# Binder changes tested against a bacterial ribulose-phosphate 3-epimerase

## Starting design

The target is ribulose-phosphate 3-epimerase from the Parcubacteria group, an enzyme that interconverts two five-carbon sugar phosphates. The binder is a 64-residue minibinder.

Target sequence: MIKIVPSIIPENFNELKDKMDIVNDFVEVVQIDISDGEFAESVTWPYNEGEELPGRLLPYKDFLEIEVDLFVVNPEEIAEAWVKAGAKSVVLHLETIEDPSFVMARLNLQNAKIGLSINPSSKNEILYEWIPEADFVQFMGNDKVGFSGVKLDPNVYDKVRELRKDFPVLEIAVDIGVNFETAPKLVKSGATKLISGTAIFESKNIEEAIKKLGLESF

Starting binder sequence: DRDREILERIVRLARAAARIARLAASTRPDEDREELYDLLDQIVDEIIRRIREVRRRSRRRRRR

Here is the predicted structure of the unmutated complex.
């Protein structure tokens, strides 16, 4: 069963709210990209609105499972706060953390789901030690993180396949470059979670786009 | 099932405890280890709580 997760890159809270409302009836999980402008070039809500932590997410935590993707230089300082603010899942980019032991322990204590992400240029082997304490791995589809519409790096198919070979039951997610052409190839390589923005939000029919990405119409 | 989920969480917490203990052991004696000790204490308490939960559920099934 393939999990389709809409990805939202919020310029402001109203955009975030509108996009969550659009997909709420069709998905159980949404991923929200949080970027401070230092790890990735883009800056998102809440940083671009001057908010430190988002009290505004609390009303939504009972309607959707909120997954935050932390494109920030010091994720260990804020990850727990996002969980307390309503996030159920946190994605940690291993390129930003020298030693994830502490932050992962604290997230596990809060019964939060942990995703471990690497860029295409990072070797899979940096994940292996940490996978037993995580809920899923997320491969970024391109080193240009934090932007929409970026093309999937073809190396990702092999990275997914290699990781699946070593971890037969692991949830493997891919973000960036996920569309109707790449989704079947990613699933064939071993992906089980597809994170997609433009293929969903720019479609004429949101529900049909989600089903098509999940290969349900085949 | 629910029992398997509880047991899997215990395994994950035990792995976390081992890592935090190693980090504390590699921290120099003149550095503050108290945050690491506090975290270890919390992890162990959570493991105990979850062990008690799964044992209670097991006893209920045997009675039924």
């Amino acid at each position: 069963m393939i999990k389709i997760v809409p990805s939202i890159i919020p310029e402001n809270f109203n955009e975030l709210k509108d996009k969550m409302d659009i997909v709420n009836d069709f998905v159980e999980v949404v991923q929200i990209d949080i970027s401070d402008g230092e790890f990735a070039e883009s800056v998102t809500w809440p940083y671009n609105e001057g908010e430190e932590l988002p009290g505004r997410l609390l009303p939504y935590k009972d309607f959707l499972e909120i997954e935050v993707d932390l494109f920030v230089v010091n994720p260990e300082e804020i990850a727990e706060a996002w969980v307390k603010a309503g996030a159920k899942s946190v994605v940690l980019h291993l390129e930003t953390i020298e030693d994830p032991s502490f932050v992962m322990a604290r997230l596990n204590l809060q019964n939060a789901k942990i995703g471990l992400s690497i860029n295409p240029s990072s070797k899979n082997e940096i994940l292996y030690e940490w996978i037993p304490e995580a809920d899923f791995v997320q491969f970024m589809g391109n080193d240009k993180v934090g932007f929409s519409g970026v093309k999937l790096d073809p190396n990702v198919y092999d990275k997914v396949r290699e990781l699946r070979k070593d971890f037969p039951v692991l949830e493997i997610a891919v973000d960036i470059g996920v569309n109707f052409e790449t989704a079947p190839k990613l699933v064939k390589s071993g992906a089980t979670k597809l994170i997609s923005g433009t293929a969903i939000f720019e479609s004429k029919n949101i529900e049909e786009a989600i089903k098509k990405l999940g290969l349900e119409s085949f | 099932d629910r029992d398997r989920e509880i047991l899997e969480r215990i395994v994950r917490l035990a792995r976390a405890a081992a890592r935090i203990a190693r980090l504390a052991a590699s921290t120099r004696p003149d550095e503050d280890r108290e945050e690491l000790y506090d975290l270890l204490d919390q992890i162990v308490d959570e493991i105990i709580r979850r062990i008690r939960e799964v044992r209670r559920r097991s006893r209920r099934r045997r009675r039924r």

All structures and outcomes here are computed, not measured in any assay.

Two binder helices were modelled against the target. In helix 1, Arg9, Arg12 and Leu13 met target Asn108, with Arg9 also reaching Asn111 and Arg12 reaching Glu133, Ala134 and Asp135. Arg15 lay on Pro132 and Glu133, Ala16 and Ile20 on Ala105, and Arg19 paired with Glu129 and Glu133. In helix 2, Glu35, Leu36 and Leu39 covered Phe102, while Gln42, Ile43 and Glu46 lay against Leu109.

## Trial 1: Arg9Asn + Ala16Gly + Ile20Arg + Leu23Lys

Binder Arg9 hydrogen-bonded to target Asn108 and Asn111. Ala16 sat on Ala105, Ile20 touched Ser101 and Ala105, and Leu23 only grazed Asp99. With all four changes, computed binding went down by a large margin, and the best design so far stayed unchanged. The new contacts could not be placed reliably. One likely factor is Ile20Arg, which put a charge where a greasy side chain had met Ala105.

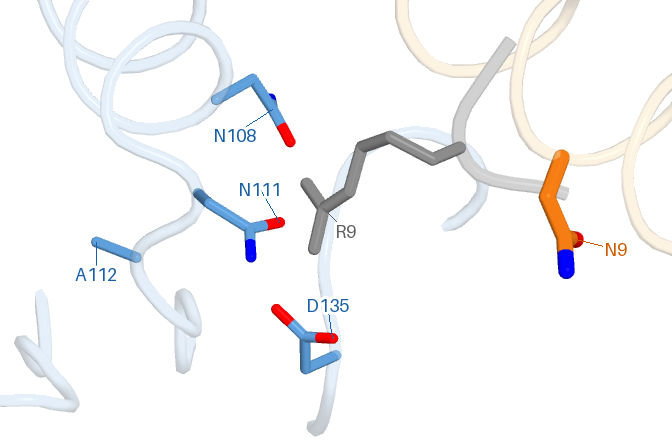
Close-up of Arg9Asn laid onto the earlier design's pose, with the old side chain in gray, the new one in orange and target Asn108, Asn111, Ala112 and Asp135 in blue. Dashes in these pictures mark polar contacts in a single prediction; only those that persist from model to model count as bonds in the text.

## Trial 2: Arg12Glu + Arg19Phe + Leu39Tyr + Ile43Val

Arg12 formed a salt bridge with target Asp135, and Arg19 formed salt bridges with Glu129 and Glu133. On helix 2, Leu39 covered Phe102 and Arg106, and Ile43 lay on Leu109. The variant was predicted to bind much worse and was set aside. No trustworthy interface was modelled. Arg12Glu probably hurt, since it set a negative charge near the target's acidic Glu133 and Asp135.

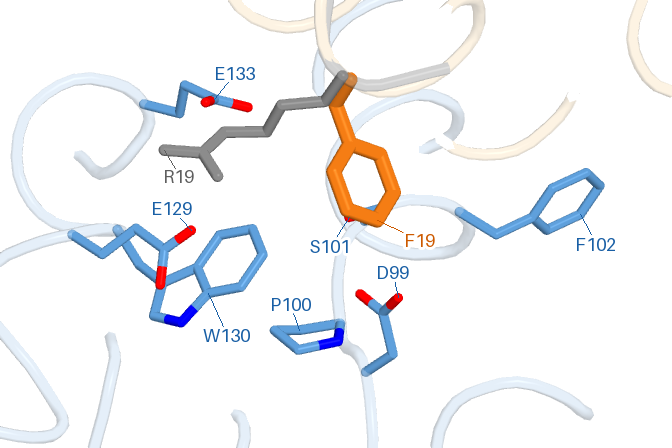
Close-up of Arg19Phe laid onto the earlier design's pose, near target Ser101, Phe102, Glu129, Trp130 and Glu133.

## Trial 3: Ile20Val + Leu40Met + Gln42Glu + Ile43Leu

Ile20 rested on target Ser101 and Ala105, while Gln42 and Ile43 both touched Leu109. Leu40 had no steady contact with the target. Predicted affinity was essentially level, so the changes were not kept. Val20 made only slight contact with Ser101 and Ala105, Glu42 gained a salt bridge with Arg106, and Leu43 stayed on Leu109. Elsewhere, Arg9 lost its hydrogen bond to Asn108. The new charge pair may have offset the looser contacts.

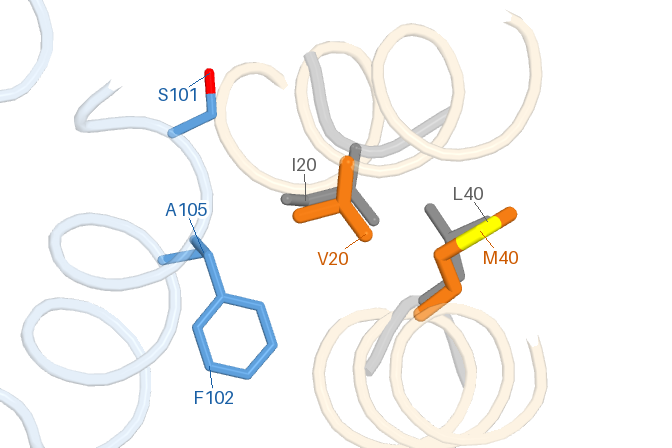
Close-up of Ile20Val and Leu40Met, near target Ser101, Phe102 and Ala105.

## Trial 4: Arg9Tyr + Arg15Glu + Arg19Gln + Arg62Glu

Arg9 held target Asn108 and Asn111, Arg15 lay on Pro132 and Glu133, and Arg19 bridged to Glu129 and Glu133. Arg62 was away from the interface. Computed binding fell, and the earlier sequence was retained. Tyr9 hydrogen-bonded to the backbone of Asn108 and Leu109, Glu15 kept only Pro132, and Gln19 kept a hydrogen bond to Glu129 but no salt bridge. The likely cost was lost positive charge beside the target's acidic residues.

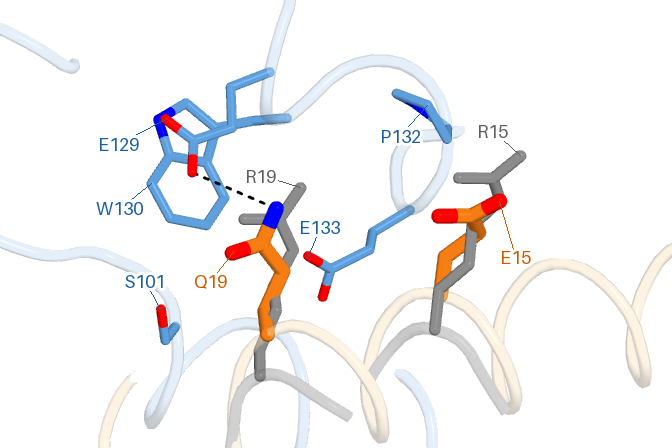
Close-up of Arg19Gln and Arg15Glu, near target Ser101, Glu129, Trp130, Pro132 and Glu133.

## Trial 5: Leu13Lys + Arg15Ala + Ala16Ser + Ile43Leu

Leu13 touched target Asn108, Arg15 covered Pro132 and Glu133, Ala16 met Ala105, and Ile43 met Leu109. Predicted affinity rose by a large margin, and all four changes were carried forward. Lys13 hydrogen-bonded to Asn111 and to the backbone of Asn108, and Ser16 hydrogen-bonded to Asn108 and Glu133. Ala15 and Leu43 kept their predecessors' contacts, while Arg9 gained a salt bridge with Asp135. Polar side chains at 13 and 16 plausibly suit this polar patch better, though the changes were not separated.

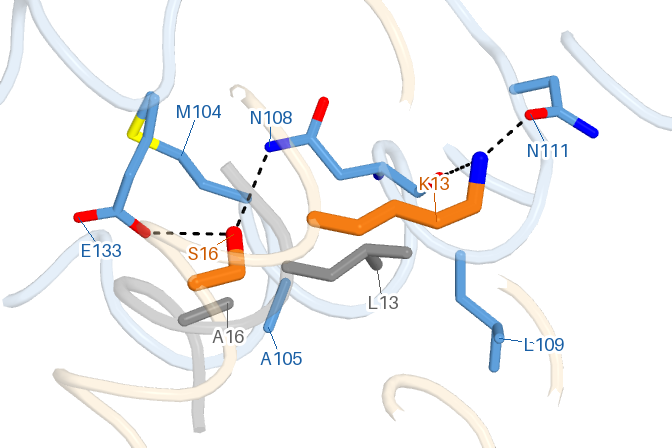
Close-up of Leu13Lys and Ala16Ser, near target Met104, Ala105, Asn108, Leu109, Asn111 and Glu133.

## Trial 6: Arg9Phe + Ser16Gln + Leu43Met + Glu46Asp

In the best design so far, Arg9 now touched target Asn111, hydrogen-bonded to the backbone of Ala112 and paired with Asp135. Ser16 bonded to Asn108 and Glu133, and both Leu43 and Glu46 lay on Leu109. This set was predicted to bind far worse, so none of it was adopted. The model offered no dependable contacts. Phe9 could not replace arginine's charge pairing with Asp135, which may be part of the reason.

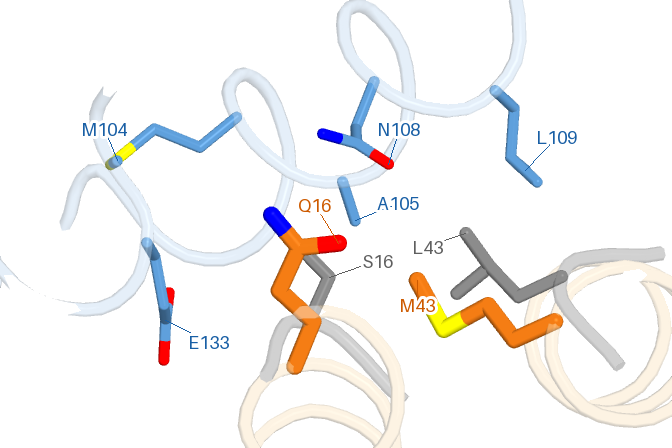
Close-up of Ser16Gln and Leu43Met, near target Met104, Ala105, Asn108, Leu109 and Glu133.

## Trial 7: Arg9Lys + Arg12Ile + Arg19Ala + Glu46Phe

Arg9 and Arg12 both formed salt bridges with target Asp135, Arg19 paired with Glu129 and Glu133, and Glu46 touched Leu109. Computed binding dropped sharply, leaving the best design so far in place. Where the new side chains would sit remained uncertain. Ile12 and Ala19 removed two positive charges facing acidic residues, a probable contributor.

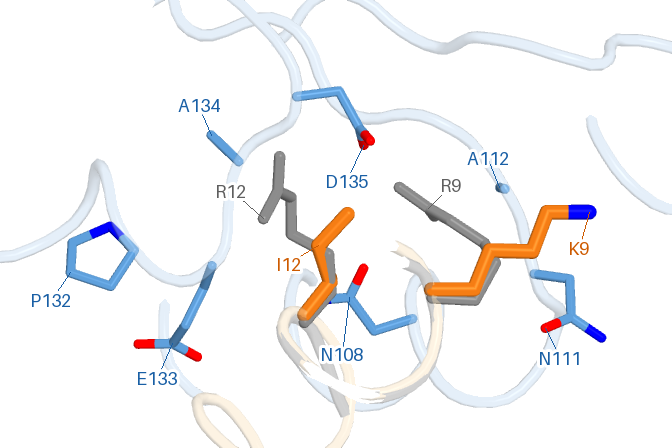
Close-up of Arg12Ile and Arg9Lys laid onto the earlier design's pose, near target Asn108, Asn111, Ala112, Glu133, Ala134 and Asp135.

## Trial 8: Arg9Thr + Ile20Met + Glu35Lys + Glu46Phe

Arg9 paired with target Asp135, Ile20 lay on Ala105, Glu35 touched Phe102 and formed a salt bridge with Arg106, and Glu46 sat on Leu109. The combination was predicted to bind much worse and went no further. Its interface could not be modelled with confidence. Glu35Lys likely replaced attraction to Arg106 with repulsion.

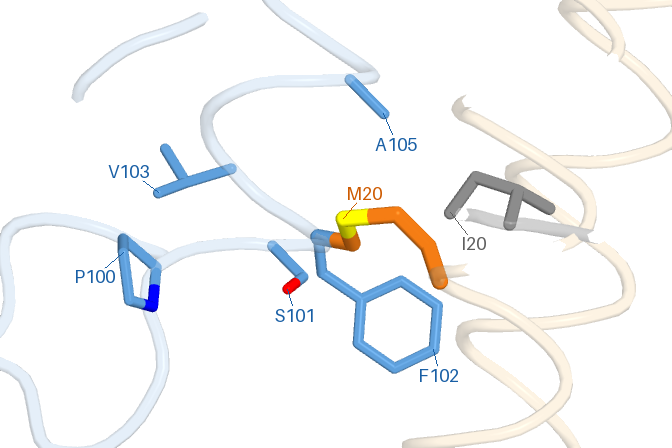
Close-up of Ile20Met, near target Ser101, Phe102, Val103 and Ala105.

## Trial 9: Arg12Lys + Arg19Asn + Leu23Lys + Arg50Gln

Arg12 formed a salt bridge with target Asp135, and Arg19 paired with Glu129 and Glu133. Leu23 made only slight contact with Ser101, and Arg50 had no steady contact. Predicted affinity went up, and these four changes joined the best design so far. Lys12 kept the salt bridge and added hydrogen bonds to Asn108 and the backbone of Ala112. Lys23 paired with Asp99 and covered Phe102, and Gln50 came near Asn111. Asn19 kept just a hydrogen bond to Glu133, and Arg9 lost its salt bridge. The new charge pair at 23 may have outweighed those losses.

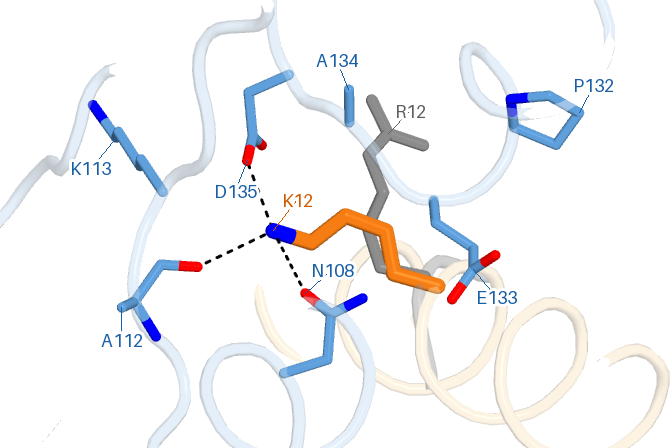
Close-up of Arg12Lys, near target Asn108, Ala112, Glu133, Ala134 and Asp135.

## Trial 10: Arg9Gly + Ala15Val + Asn19Ser + Ile20Leu

Arg9 now touched only target Asn111, Ala15 lay on Pro132 and Glu133, Asn19 hydrogen-bonded to Glu133, and Ile20 met Ser101 and Ala105. The variant was predicted to bind worse and was not carried forward. Gly9 lost steady contact, Ser19 lost its hydrogen bond, and Leu20 kept only Ala105. Val15 held the same neighbors as alanine. Smaller side chains at 9 and 19 probably reached too little of the target.

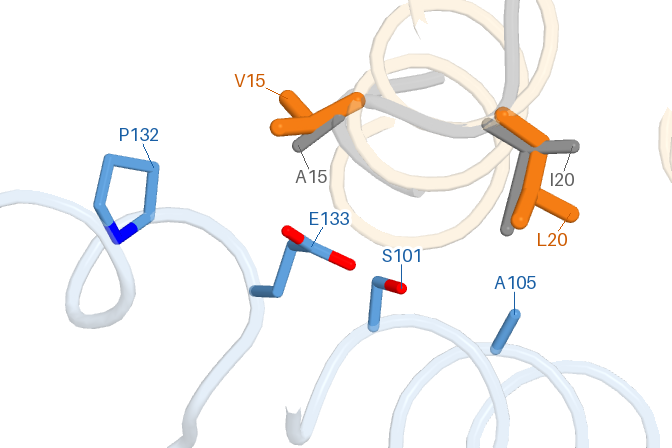
Close-up of Ile20Leu and Ala15Val, near target Ser101, Ala105, Pro132 and Glu133.

## Trial 11: Arg9Tyr + Lys12Arg + Lys13Leu + Ala15Val

Arg9 lay on target Asn111. Lys12 paired with Asp135 and hydrogen-bonded to Asn108 and the backbone of Ala112, Lys13 bonded to Asn111 and the backbone of Asn108, and Ala15 touched Pro132 and Glu133. Computed binding went down, and the parent sequence was kept. Tyr9 bonded to the backbone of Asn108 and Leu109, Arg12 retained its salt bridge but no hydrogen bonds, and Leu13 merely covered Asn108. Leucine's inability to hydrogen-bond through its side chain is a likely cost.

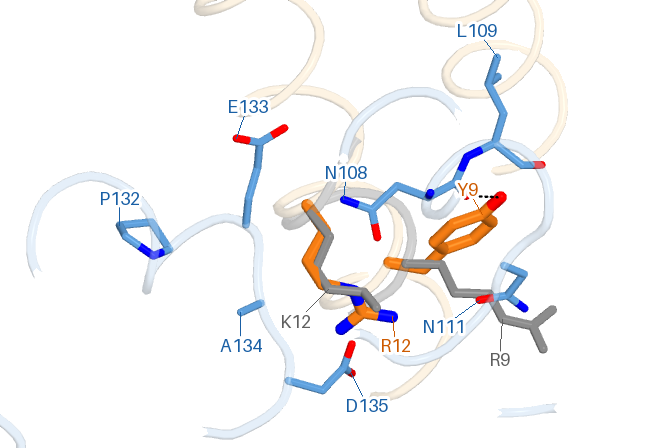
Close-up of Lys12Arg and Arg9Tyr, near target Asn108, Leu109, Asn111, Glu133, Ala134 and Asp135.

## Trial 12: Ala15Thr + Glu35Leu + Leu36Met + Gln50Arg

Ala15 rested on target Pro132 and Glu133, Glu35 paired with Arg106 beside Phe102, Leu36 covered Phe102, and Gln50 brushed Asn111. Predicted affinity fell steeply, and the changes were dropped. No reliable pose showed what replaced the old contacts. Leu35 could not form a salt bridge with Arg106, which may have mattered.

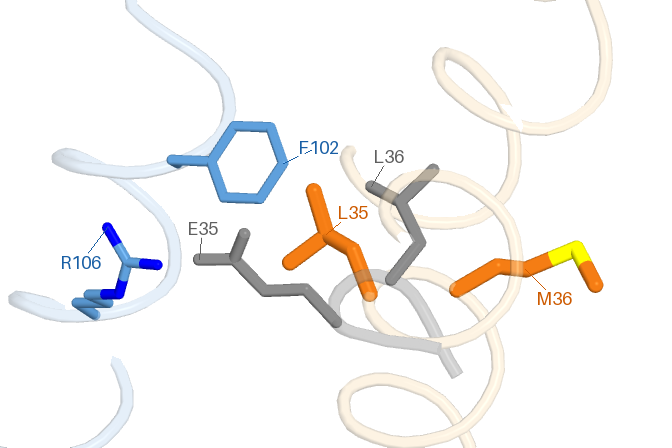
Close-up of Glu35Leu and Leu36Met laid onto the earlier design's pose, near target Phe102 and Arg106.

## Trial 13: Ser16His + Lys23Val + Gln42Met + Leu43Phe

Ser16 hydrogen-bonded to target Asn108 and Glu133, Lys23 paired with Asp99, and Gln42 and Leu43 lay on Leu109. The outcome was a large predicted loss of binding, with nothing carried forward. His16 still bonded to Asn108 and to the backbone of Glu133, Met42 stayed on Leu109, and Phe43 spread to Ala105 and Asn108. Val23 lost the salt bridge, but the contacts as a whole do not explain so large a fall.

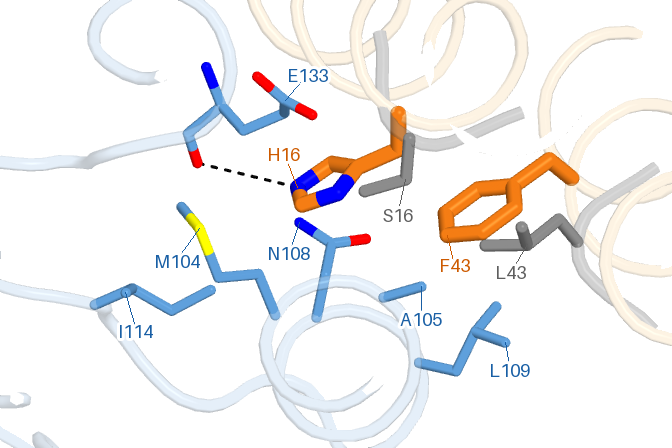
Close-up of Ser16His and Leu43Phe, near target Met104, Ala105, Asn108, Leu109 and Glu133.

## Trial 14: Arg9Ser + Lys13His + Ile20Val + Lys23Tyr

Arg9 touched target Asn111, Lys13 bonded to Asn111 and the backbone of Asn108, Ile20 met Ser101 and Ala105, and Lys23 paired with Asp99 beside Phe102. Together the changes were predicted to bind far worse, and the parent remained the reference. Ser9 lost steady contact, His13 kept only the bond to the Asn108 backbone, and Val20 fitted loosely. Tyr23 covered Asp99 and Phe102 without a salt bridge. Shorter reach and lost charge pairing probably combined here.

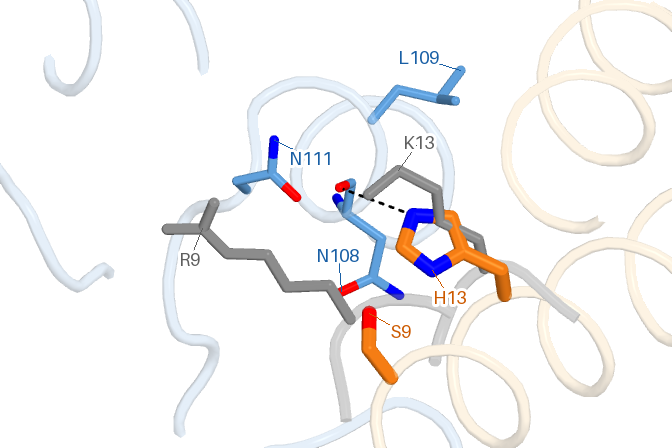
Close-up of Lys13His and Arg9Ser, near target Asn108, Leu109 and Asn111.

## Trial 15: Lys13Phe + Ile20Met + Lys23Arg + Glu46Ile

Lys13 bonded to target Asn111 and the backbone of Asn108, Ile20 touched Ser101 and Ala105, Lys23 paired with Asp99, and Glu46 lay on Leu109. Computed binding went down by a wide margin, so the changes were discarded. The model did not settle on a dependable interface. Phe13 could not hydrogen-bond through its side chain, a plausible weakness near Asn108 and Asn111.

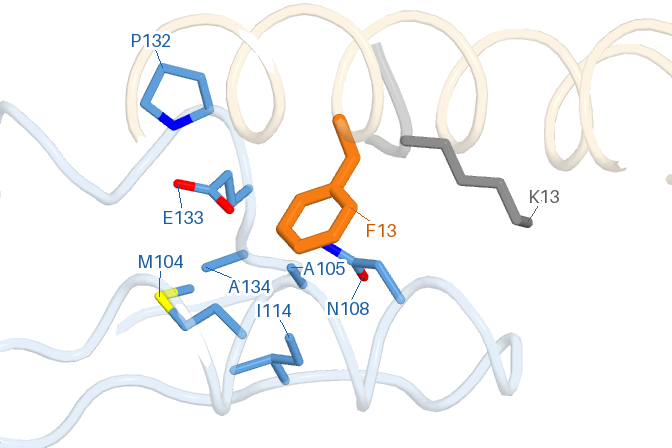
Close-up of Lys13Phe laid onto the earlier design's pose, near target Ala105, Asn108, Pro132, Glu133 and Ala134.

## Final design

The best design overall was the one from Trial 9, predicted to bind far better than the starting design.

Final binder sequence: DRDREILERIVKKAASAANIARKAASTRPDEDREELYDLLDQLVDEIIRQIREVRRRSRRRRRR

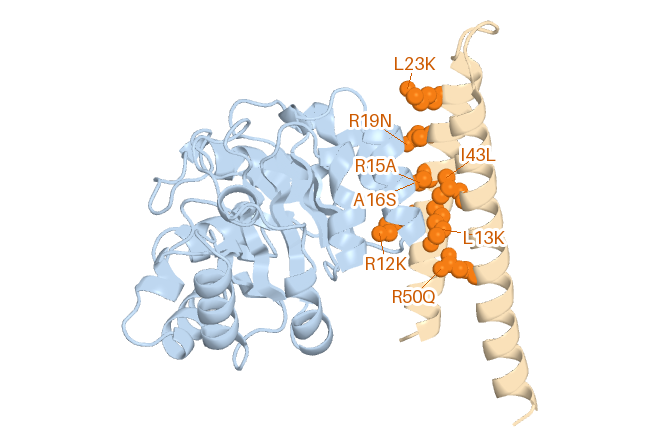
The whole final complex, with the target in pale blue, the binder in pale orange and the side chains that differ from the start shown as orange spheres.

## What this target wants from a binder

The predictions favor a polar, partly positive helix 1. Lysine at 13 and serine at 16 suit the patch around target Asn108, Asn111 and Glu133. At 12, a positive side chain facing Asp135 is favored: both arginine and lysine made that salt bridge, while variants with glutamate or isoleucine fared far worse. Lysine at 23 can pair with Asp99. Alanine at 15 is enough against Pro132 and Glu133, and asparagine at 19 was accepted despite making fewer contacts than arginine.

Isoleucine at 20 fits beside Ala105. Valine there was loose, though one set containing it broke even. On helix 2, leucines at 36, 39 and 43 cover Phe102 and Leu109, while glutamate at 35 can pair with Arg106.

The predictions advise against acidic residues facing Glu133 and Asp135, a positive charge facing Arg106, and greasy replacements for Lys13. Every replacement of Arg9 came in a set that failed to improve binding, so keeping it is prudent. Because changes were always made together, these preferences are inferences about single positions, not isolated effects.